# Varying an antibody Fv against a phage head-tail adaptor

The only methionine in the binding site lay in a loop, with a leucine and an arginine of the starting antibody resting against it. It belonged to the target, a phage head-tail adaptor from Bacillota.

Target sequence: MQGRLDKRIVVWGNIEFDNEIDEKDFGPREIKTIWAQIIPQTSSLQKQQTDTILSNTTHKVIVRYGAGKDITQDMWFIYQGHRLDIKYVLDPYFSHQFLEIFCEEIIGG

Starting Fv: VH: EVQLVESGGGLVQPGGSLRLSCAASGFTFSSFGMNWVRQAPGKGLEWVGQIQSKLLGSTTHYAESVKGRFTISRDDSKNSLYLQMNSLKTEDTAVYYCARLSSLRGRAKGYWGQGTTVTVSS VL: DIVMTQTPLSLSVTPGQPASISCKSSQSLVYGDGETDLNWVLQKPGQSPQRLIYEASKRISGVPDRFSGSGSGTDFTLKISRVEAEDVGVYYCMQDLYWITFGQGTKLEIK

Folding the sequences together gives this model.
């Protein structure tokens, strides 16, 4: 691994939780904060892709396997106020060590 | 409500084969890694193996005691988990549980089926 | 593989008295993000297993507050402040940092 996992990102998802009056509620909540490497994807990669999912990818997020093993496609990352939606995992180089998570940045409005 | 129901257990001779099934309902099956866990008579729990979620490519990993003999698979369109057991040994005699064991906040309860019994004897 | 070692393997407790179960892992279970991948699982007689504690110290919803988990690194403890008859069963520690392994189990009985 050439890069380091030196960025803090927050994992969010829609989950059931106990609200302030001890009733069950459902909605977006912070799940955990993890270390990651965040790599913006170049426009040349997007031009070379024939897969629609890959053409929407703006960032590659690398995390340790344990941090990402239970993350699902309906979750997203928040990094410095930017929302990154999880699209897919492609060919993890260290299947027991690291995961490469391909994300689309969601820009307001 | 989350439900996991195992089936396919039975009596088999050493060297034989058996295929277990687990029917899942009450959750988005493809979003979760799934596990097989077994318990020999009068013994503790032993993890058998895992198949990862669809997002993680449905890749598998196995305990050393079953590696090479057991194969885990899933069919997300049928919400089903499978365990193919080949070259069975008497020490494989156990109750086999299908389990969803995610530890993420909001999903960490853990769910187990009632188990299906495999008996390997002459 | 990460080996999980529990002590004691059997425990007899008078109702209302505390109980303590130790679990040691062969490797640190503290993940680089500060999370600890240690769980406590109870199997009551005749039932499937159920999780009580995740991330070393967090109770599953509905688990009584007399159950508490503690520890970090390689040394972990489950405590029951006042044992009740419904607490009988076999307690397992379980790591999920690198795949999954269980401890040997601790059988809790009432005197």
């Amino acid at each position: 691994m050439q890069g380091r996992l030196d960025k803090r990102i927050v994992v969010w998802g829609n989950i059931e939780f106990d609200n302030e009056i001890d009733e069950k509620d459902f909605g977006p909540r912070e799940i955990k904060t993890i270390w990651a490497q965040i790599i913006p994807q170049t426009s040349s990669l997007q031009k070379q892709q024939t897969d629609t999912i890959l053409s929407n990818t703006t960032h590659k997020v690398i995390v340790r396997y344990g941090a990402g093993k239970d993350i699902t496609q309906d979750m997203w990352f928040i990094y410095q106020g930017h929302r990154l939606d999880i699209k897919y995992v492609l060919d993890p180089y260290f299947s027991h060590q690291f995961l490469e998570i391909f994300c689309e940045e969601i820009i307001g409005g | 409500e989350v439900q996991l129901v195992e089936s396919g257990g039975g009596l088999v001779q050493p060297g034989g084969s058996l295929r277990l099934s687990c029917a899942a309902s009450g959750f988005t099956f493809s979003s979760f890694g799934m596990n097989w866990v077994r318990q020999a008579p009068g013994k503790g729990l032993e993890w058998v193996g895992q198949i990862q979620s669809k997002l993680l490519g449905s890749t598998t990993h196995y305990a050393e005691s079953v590696k090479g003999r057991f194969t885990i698979s899933r069919d997300d369109s049928k919400n089903s988990l499978y365990l193919q057991m080949n070259s069975l040994k008497t020490e494989d005699t156990a109750v086999y549980y299908c389990a969803r064991l995610s530890s993420l906040r909001g999903r960490a309860k853990g769910y187990w089926g009632q188990g299906t019994t495999v008996t390997v004897s002459s | 593989d990460i080996v999980m070692t529990q002590t004691p393997l059997s425990l007899s407790v008078t109702p209302g008295q505390p109980a303590s179960i130790s679990c040691k892992s062969s490797q640190s279970l503290v993940y680089g993000d500060g999370e600890t991948d240690l769980n406590w699982v109870l199997q009551k007689p005749g039932q499937s297993p159920q999780r009580l504690i995740y991330e070393a110290s967090k109770r599953i919803s509905g688990v009584p507050d007399r159950f508490s988990g503690s520890g970090s690194g390689t040394d972990f403890t489950l405590k029951i402040s006042r044992v009740e008859a419904e607490d009988v069963g076999v307690y397992y520690c379980m790591q999920d940092l690198y795949w999954i392994t269980f401890g040997q189990g601790t059988k809790l009985e009432i005197k």

All structures and binding outcomes here were computational estimates, and none was measured. The prefixes H: and L: mark the antibody's heavy and light chains, and unprefixed residues belong to the target. Numbering runs sequentially along each chain rather than following an antibody scheme.

## 1. H:Leu55, H:Arg107 and L:Asp33

The first candidate changed H: leucine 55 to histidine, H: arginine 107 to histidine and L: aspartate 33 to valine. In CDR-H2, H:Leu55 had nestled against Thr72, Gln73, Ile86, Tyr88 and Val89. In CDR-H3, H:Arg107 had hydrogen-bonded to Thr72, formed a salt bridge with Asp74 and touched Met75. L:Asp33, in CDR-L1, had leaned on Trp35.

The calculation strongly disfavored the set, so the starting design remained the running best. No reliable pose emerged, though a polar histidine may have suited the leucine's largely nonpolar patch poorly.

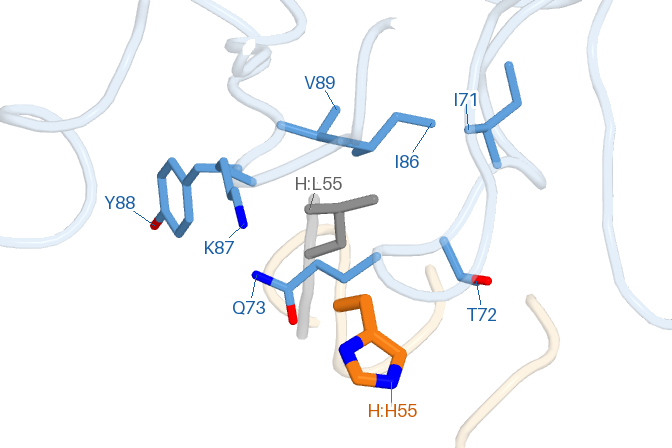
H: leucine 55 to histidine near Ile86, Tyr88 and Val89, with the old side chain gray, the new one orange and target residues blue. Here and below, any dashes link polar atoms that lie close in one sampled model; the text goes by what most predictions agree on, which may be fewer bonds.

## 2. H:Leu104, H:Arg105 and L:Gly32

Next came H: leucine 104 to phenylalanine, H: arginine 105 to lysine and L: glycine 32 to aspartate. The CDR-H3 leucine had contacted Ile31, Lys32, Asp70 and Met75. The arginine had touched Ile15 and Ile31 and hydrogen-bonded to the Glu30 backbone, while the glycine had grazed Trp35.

This candidate was predicted to be deleterious and was dropped. It could not be placed confidently, so crowding by the larger ring was only a possibility.

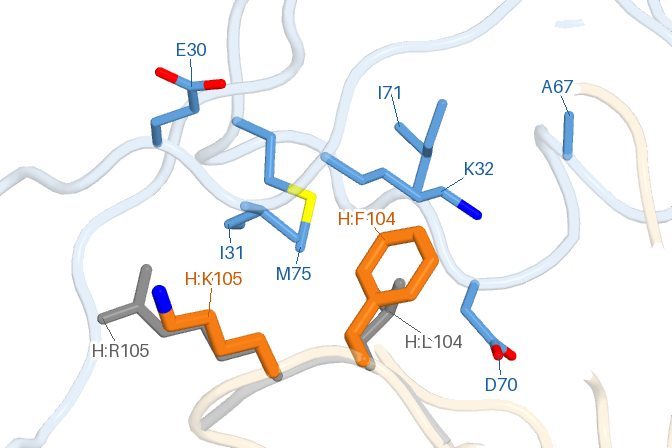
H: leucine 104 to phenylalanine and H: arginine 105 to lysine, beside Glu30, Ile31 and Met75.

## 3. H:Leu56 and L:Asp33

H: leucine 56 to valine was paired with L: aspartate 33 to threonine. The CDR-H2 leucine had reached Lys69, Val89 and Leu99, and the aspartate had met Trp35.

The pair was computed to be highly unfavorable. Its binding geometry was uncertain, but valine may have been too short to fill the leucine's place.

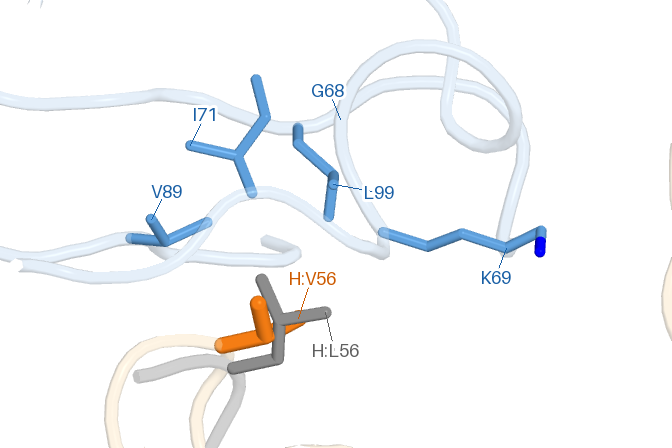
H: leucine 56 to valine, near Lys69, Val89 and Leu99.

## 4. H:Ser102

A single mutation, H: serine 102 to glycine, altered a CDR-H3 residue that had only brushed Asp70.

It was predicted to be strongly deleterious. No dependable pose resulted, and so faint a contact did not explain the loss. Glycine allows more backbone freedom and perhaps loosened the loop.

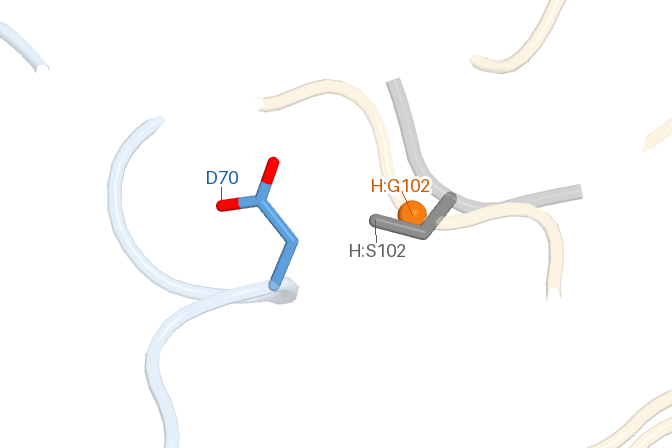
H: serine 102 to glycine, beside Asp70.

## 5. H:Arg107 and L:Asp37

This candidate combined H: arginine 107 to tyrosine with L: aspartate 37 to phenylalanine. The arginine had engaged Thr72, Asp74 and Met75, whereas the CDR-L1 aspartate had lacked a stable contact.

The calculation favored the pair, which became the running best. H:Tyr107 gave up the arginine's polar bonds and lay against Ile15 and Met75, while L:Phe37 covered Gly66 and Lys69. Elsewhere, L:Glu35 gained a salt bridge to Lys32, L:Asp96 came near the like-charged Asp70, and L:Tyr31 lost its Ala67 contact and its bond to the Arg64 backbone. Added nonpolar packing plausibly outweighed the costs, although neither mutation could be credited alone.

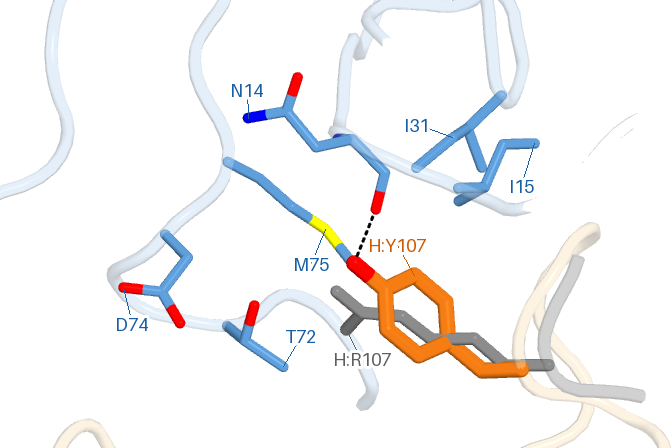
H: arginine 107 to tyrosine, among Ile15, Thr72, Asp74 and Met75.

## 6. L:Tyr31 and L:Glu35

CDR-L1 received L: tyrosine 31 to arginine and L: glutamate 35 to phenylalanine. The tyrosine had rested on Arg64 and Gly66, and the glutamate had paired with Lys32.

The result was computed to be far less favorable than the running best. Although no trustworthy pose was found, removing a salt bridge and adding positive charge near Arg64 may both have hurt.

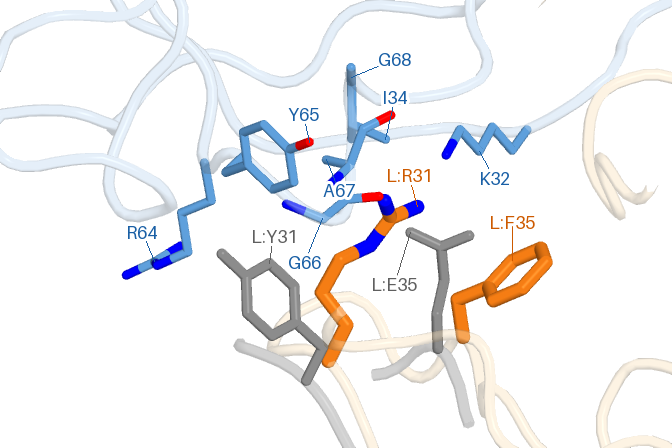
L: tyrosine 31 to arginine and L: glutamate 35 to phenylalanine, laid onto the earlier pose near Arg64 and Lys32.

## 7. H:Leu56, H:Tyr107 and L:Tyr98

Here the mutations were H: leucine 56 to phenylalanine, H: tyrosine 107 to phenylalanine and L: tyrosine 98 to histidine. H:Leu56 had touched Lys69, Val89 and Leu99, and H:Tyr107 had touched Ile15 and Met75. L:Tyr98, in CDR-L3, had no persistent contact by then.

Together they were predicted to be beneficial, and all were carried forward. H:Phe56 kept Lys69 and Val89 and traded Leu99 for Ile71. H:Phe107 retained the tyrosine's partners, suggesting that the hydroxyl was dispensable, and L:His98 hydrogen-bonded to His96. New hydrogen bonds also joined H:Ser30 to Gln73 and H:Ser31 to Asp74, while one between H:Gln52 and Tyr65 disappeared. The gain could not be assigned to any one mutation.

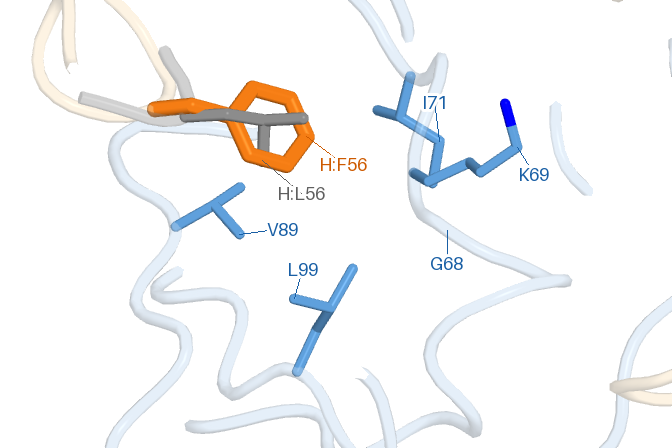
H: leucine 56 to phenylalanine, among Lys69, Ile71, Val89 and Leu99.

## 8. H:Phe56, H:Ser102 and H:Leu104

This candidate changed H: phenylalanine 56 to valine, H: serine 102 to arginine and H: leucine 104 to isoleucine. The ring had contacted Lys69, Ile71 and Val89, the serine had skimmed Asp70, and the leucine had met Lys32, Asp70 and Met75.

The combination was heavily disfavored by the calculation. With no credible pose, the cause stayed open, but lost CDR-H2 packing or a crowded CDR-H3 could have contributed.

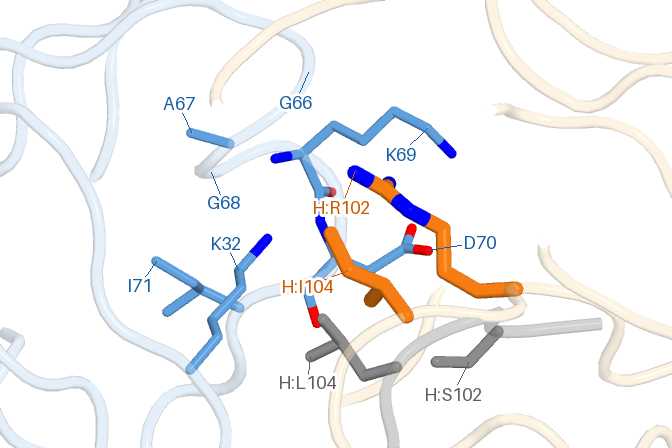
H: leucine 104 to isoleucine and H: serine 102 to arginine, overlaid on the earlier pose near Lys32, Lys69 and Asp70.

## 9. H:Ser31 and L:Phe37

H: serine 31 to glutamine accompanied L: phenylalanine 37 to aspartate. The CDR-H1 serine had touched Thr72 and hydrogen-bonded to Asp74, and the phenylalanine had covered Gly66 and Lys69.

These mutations were predicted to be severely deleterious. The complex could not be modelled reliably. Glutamine may have been too long for the serine's bond, and restoring aspartate presumably forfeited the ring's packing.

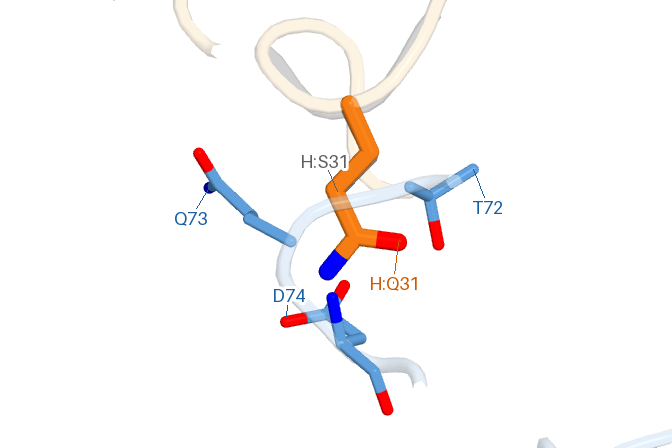
H: serine 31 to glutamine, laid onto the earlier pose beside Thr72, Gln73 and Asp74.

## 10. H:Phe56

H: phenylalanine 56 to glutamine was tried alone, replacing the ring that had lain against Lys69, Ile71 and Val89.

It was computed to be very unfavorable. Even without a convincing pose, this isolated change suggested that the position needed nonpolar bulk, consistent with the losses of the candidates carrying valine there.

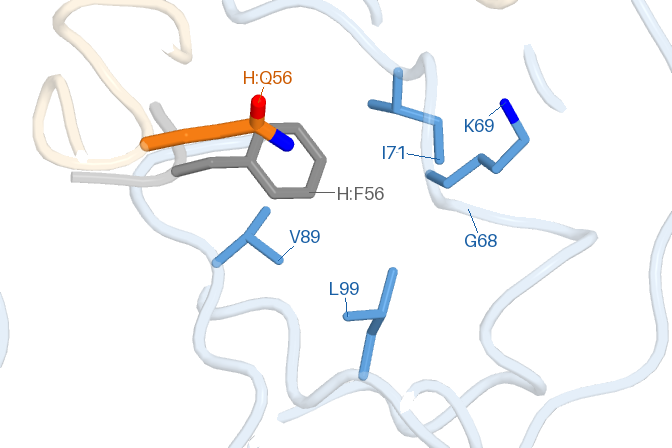
H: phenylalanine 56 to glutamine, overlaid on the earlier pose near Lys69, Ile71 and Val89.

## 11. H:Ser103, H:Arg105 and L:Tyr31

The next set comprised H: serine 103 to arginine, H: arginine 105 to glutamine and L: tyrosine 31 to valine. The serine had hydrogen-bonded to Asp70 through backbone and side chain, and the arginine to the Glu30 backbone. The tyrosine had touched Tyr65 and Gly66 and bonded to the backbones of His96 and Gln97.

The calculation sharply disfavored this candidate. H:Arg103 kept only the backbone bond, H:Gln105 merely grazed Ile31, and L:Val31 made no lasting contact. CDR-H1 also lost its bonds to Gln73 and Asp74, so the penalty probably reflected losses across several loops.

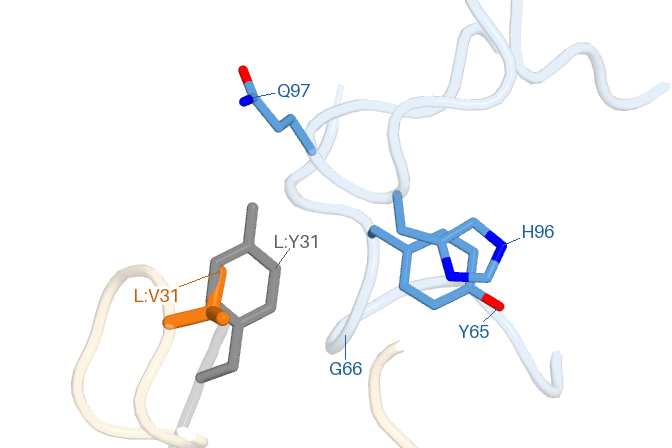
L: tyrosine 31 to valine, near Tyr65, Gly66, His96 and Gln97.

## 12. H:Gly106 and L:Tyr31

H: glycine 106 to valine was combined with L: tyrosine 31 to histidine. The CDR-H3 glycine had lightly touched Ile15, while the tyrosine had spanned Tyr65, Gly66, His96 and Gln97.

A large deleterious effect was predicted. No well-defined pose was available to explain it, though a branched valine might have strained a loop shape that glycine permitted.

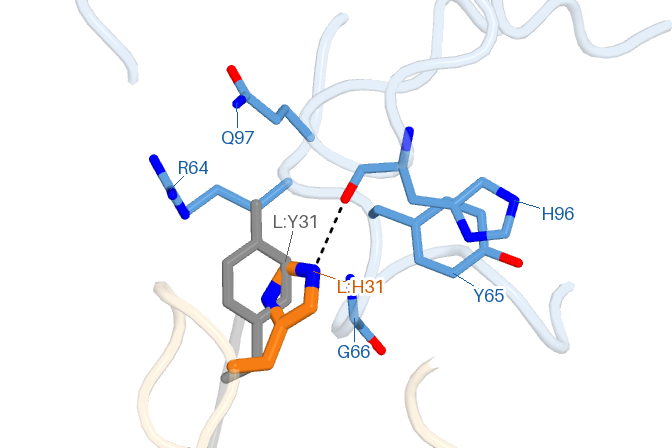
L: tyrosine 31 to histidine, near Arg64, Tyr65 and His96.

## 13. L:Tyr31

L: tyrosine 31 to aspartate, on its own, replaced the side chain that had lain on Tyr65 and Gly66 and bonded to the His96 and Gln97 backbones.

The mutation was computed to be favorable and joined the running best. L:Asp31 only brushed Arg64, Gly66 and Ala67. Meanwhile H:Ser102 settled against Asp70, H:Arg105 regained Ile15, and H:Ser30 lost its bond to Gln73. The aspartate's own contacts did not explain the gain. Its negative charge, which arginine, valine and histidine lacked, may have suited the surroundings of Arg64.

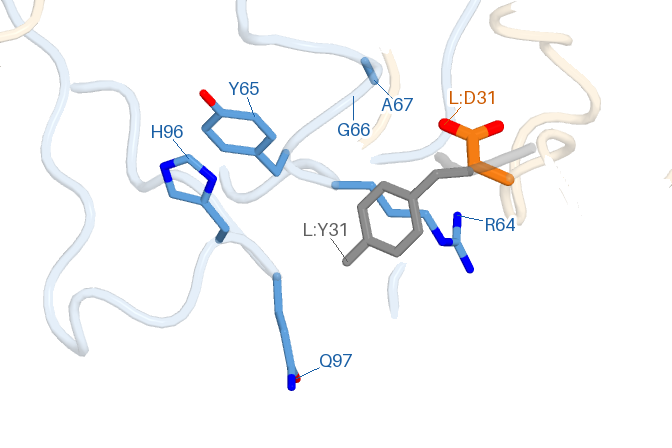
L: tyrosine 31 to aspartate, near Arg64, Gly66 and Ala67.

## 14. H:Leu55 and H:Phe56

CDR-H2 received H: leucine 55 to methionine and H: phenylalanine 56 to valine. The leucine had contacted Ile71, Thr72, Gln73, Ile86, Tyr88 and Val89, with a backbone-to-backbone hydrogen bond to Val89. The ring had touched Lys69 and Val89.

The pair was strongly disfavored by the calculation. H:Met55 preserved all but the Ile71 contact, and H:Val56 reached only Val89. H:Ser31 lost its bond to Asp74, although H:Gln52 regained its bond to Tyr65. Thinner packing was the likely reason, though valine was never tested alone.

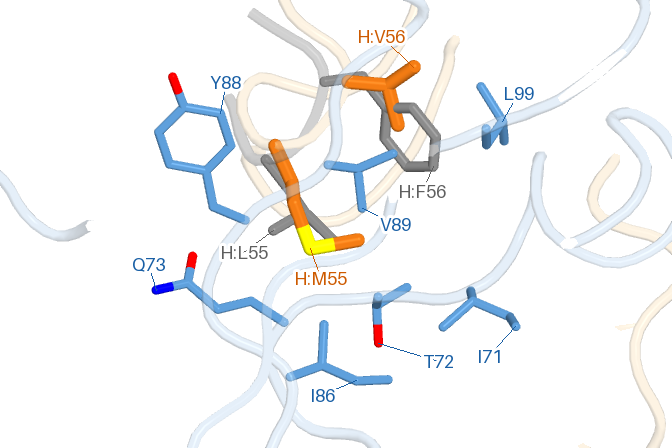
H: leucine 55 to methionine and H: phenylalanine 56 to valine, near Ile71, Tyr88 and Val89.

## 15. H:Ser31 and H:Phe107

This candidate joined H: serine 31 to aspartate with H: phenylalanine 107 to serine. H:Ser31 had touched Thr72 and bonded to Asp74, and the ring had rested on Ile15 and Met75.

The outcome was computed to be highly unfavorable, leaving the running best unchanged. The pose was unresolved, but repulsion from Asp74 and lost nonpolar packing were both plausible.

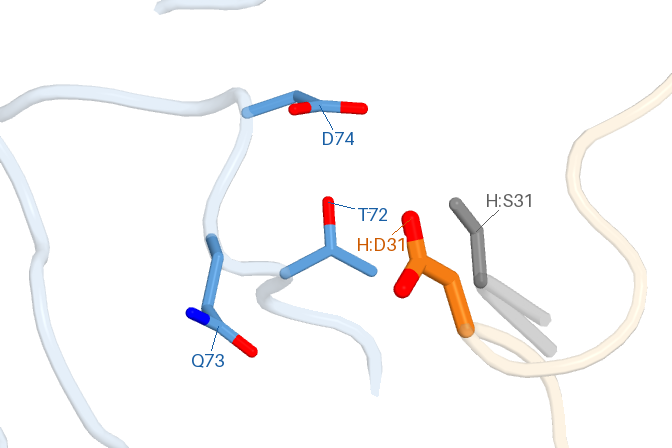
H: serine 31 to aspartate, beside Thr72, Gln73 and Asp74.

## The overall best and what the target wanted

Candidate 13 was the overall best, predicted to be far more favorable than the start, with moderate confidence in its modelled interface. It carried the substitutions H:Phe56, H:Phe107, L:Asp31, L:Phe37 and L:His98.

Final Fv: VH: EVQLVESGGGLVQPGGSLRLSCAASGFTFSSFGMNWVRQAPGKGLEWVGQIQSKLFGSTTHYAESVKGRFTISRDDSKNSLYLQMNSLKTEDTAVYYCARLSSLRGFAKGYWGQGTTVTVSS VL: DIVMTQTPLSLSVTPGQPASISCKSSQSLVDGDGETFLNWVLQKPGQSPQRLIYEASKRISGVPDRFSGSGSGTDFTLKISRVEAEDVGVYYCMQDLHWITFGQGTKLEIK

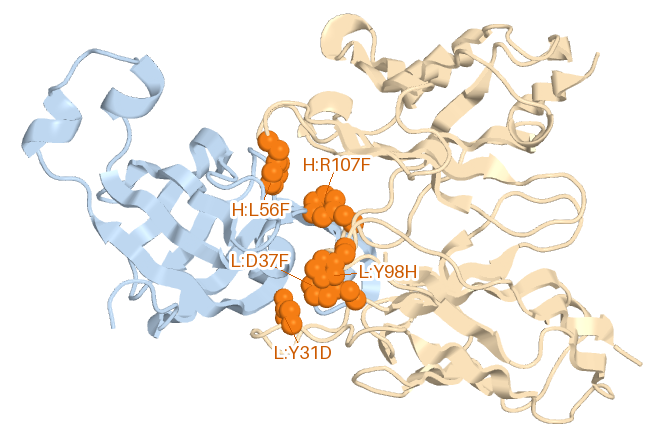
The whole final complex, with the target pale blue, the binder pale orange and side chains that differ from the start as orange spheres.

The predictions favored substantial nonpolar side chains at the main contacts. H:Leu55 and H:Phe56 gathered around Val89, H:Leu104 and H:Phe107 covered the patch formed by Ile15, Ile31 and Met75, and L:Phe37 lay over Gly66 and Lys69.

Around these, the favored design used small serines, with H:Ser31 at Asp74 and H:Ser102 and H:Ser103 at Asp70, while the long H:Arg105 reached the Glu30 backbone. Acidic light-chain residues met the target's positive charges: L:Asp33 paired with Arg8 and Arg64, L:Glu35 with Lys32, and L:Asp96 with Lys69.

Judged by single mutations, the predictions argued most clearly against glutamine at H:56 and glycine at H:102, and for aspartate over tyrosine at L:31. With less certainty, because the mutations came in groups, they also disfavored valine at H:56, small polar replacements for the rings at H:107 and L:37, larger residues in place of the contacting serines, and loss of the acids at L:33 and L:35.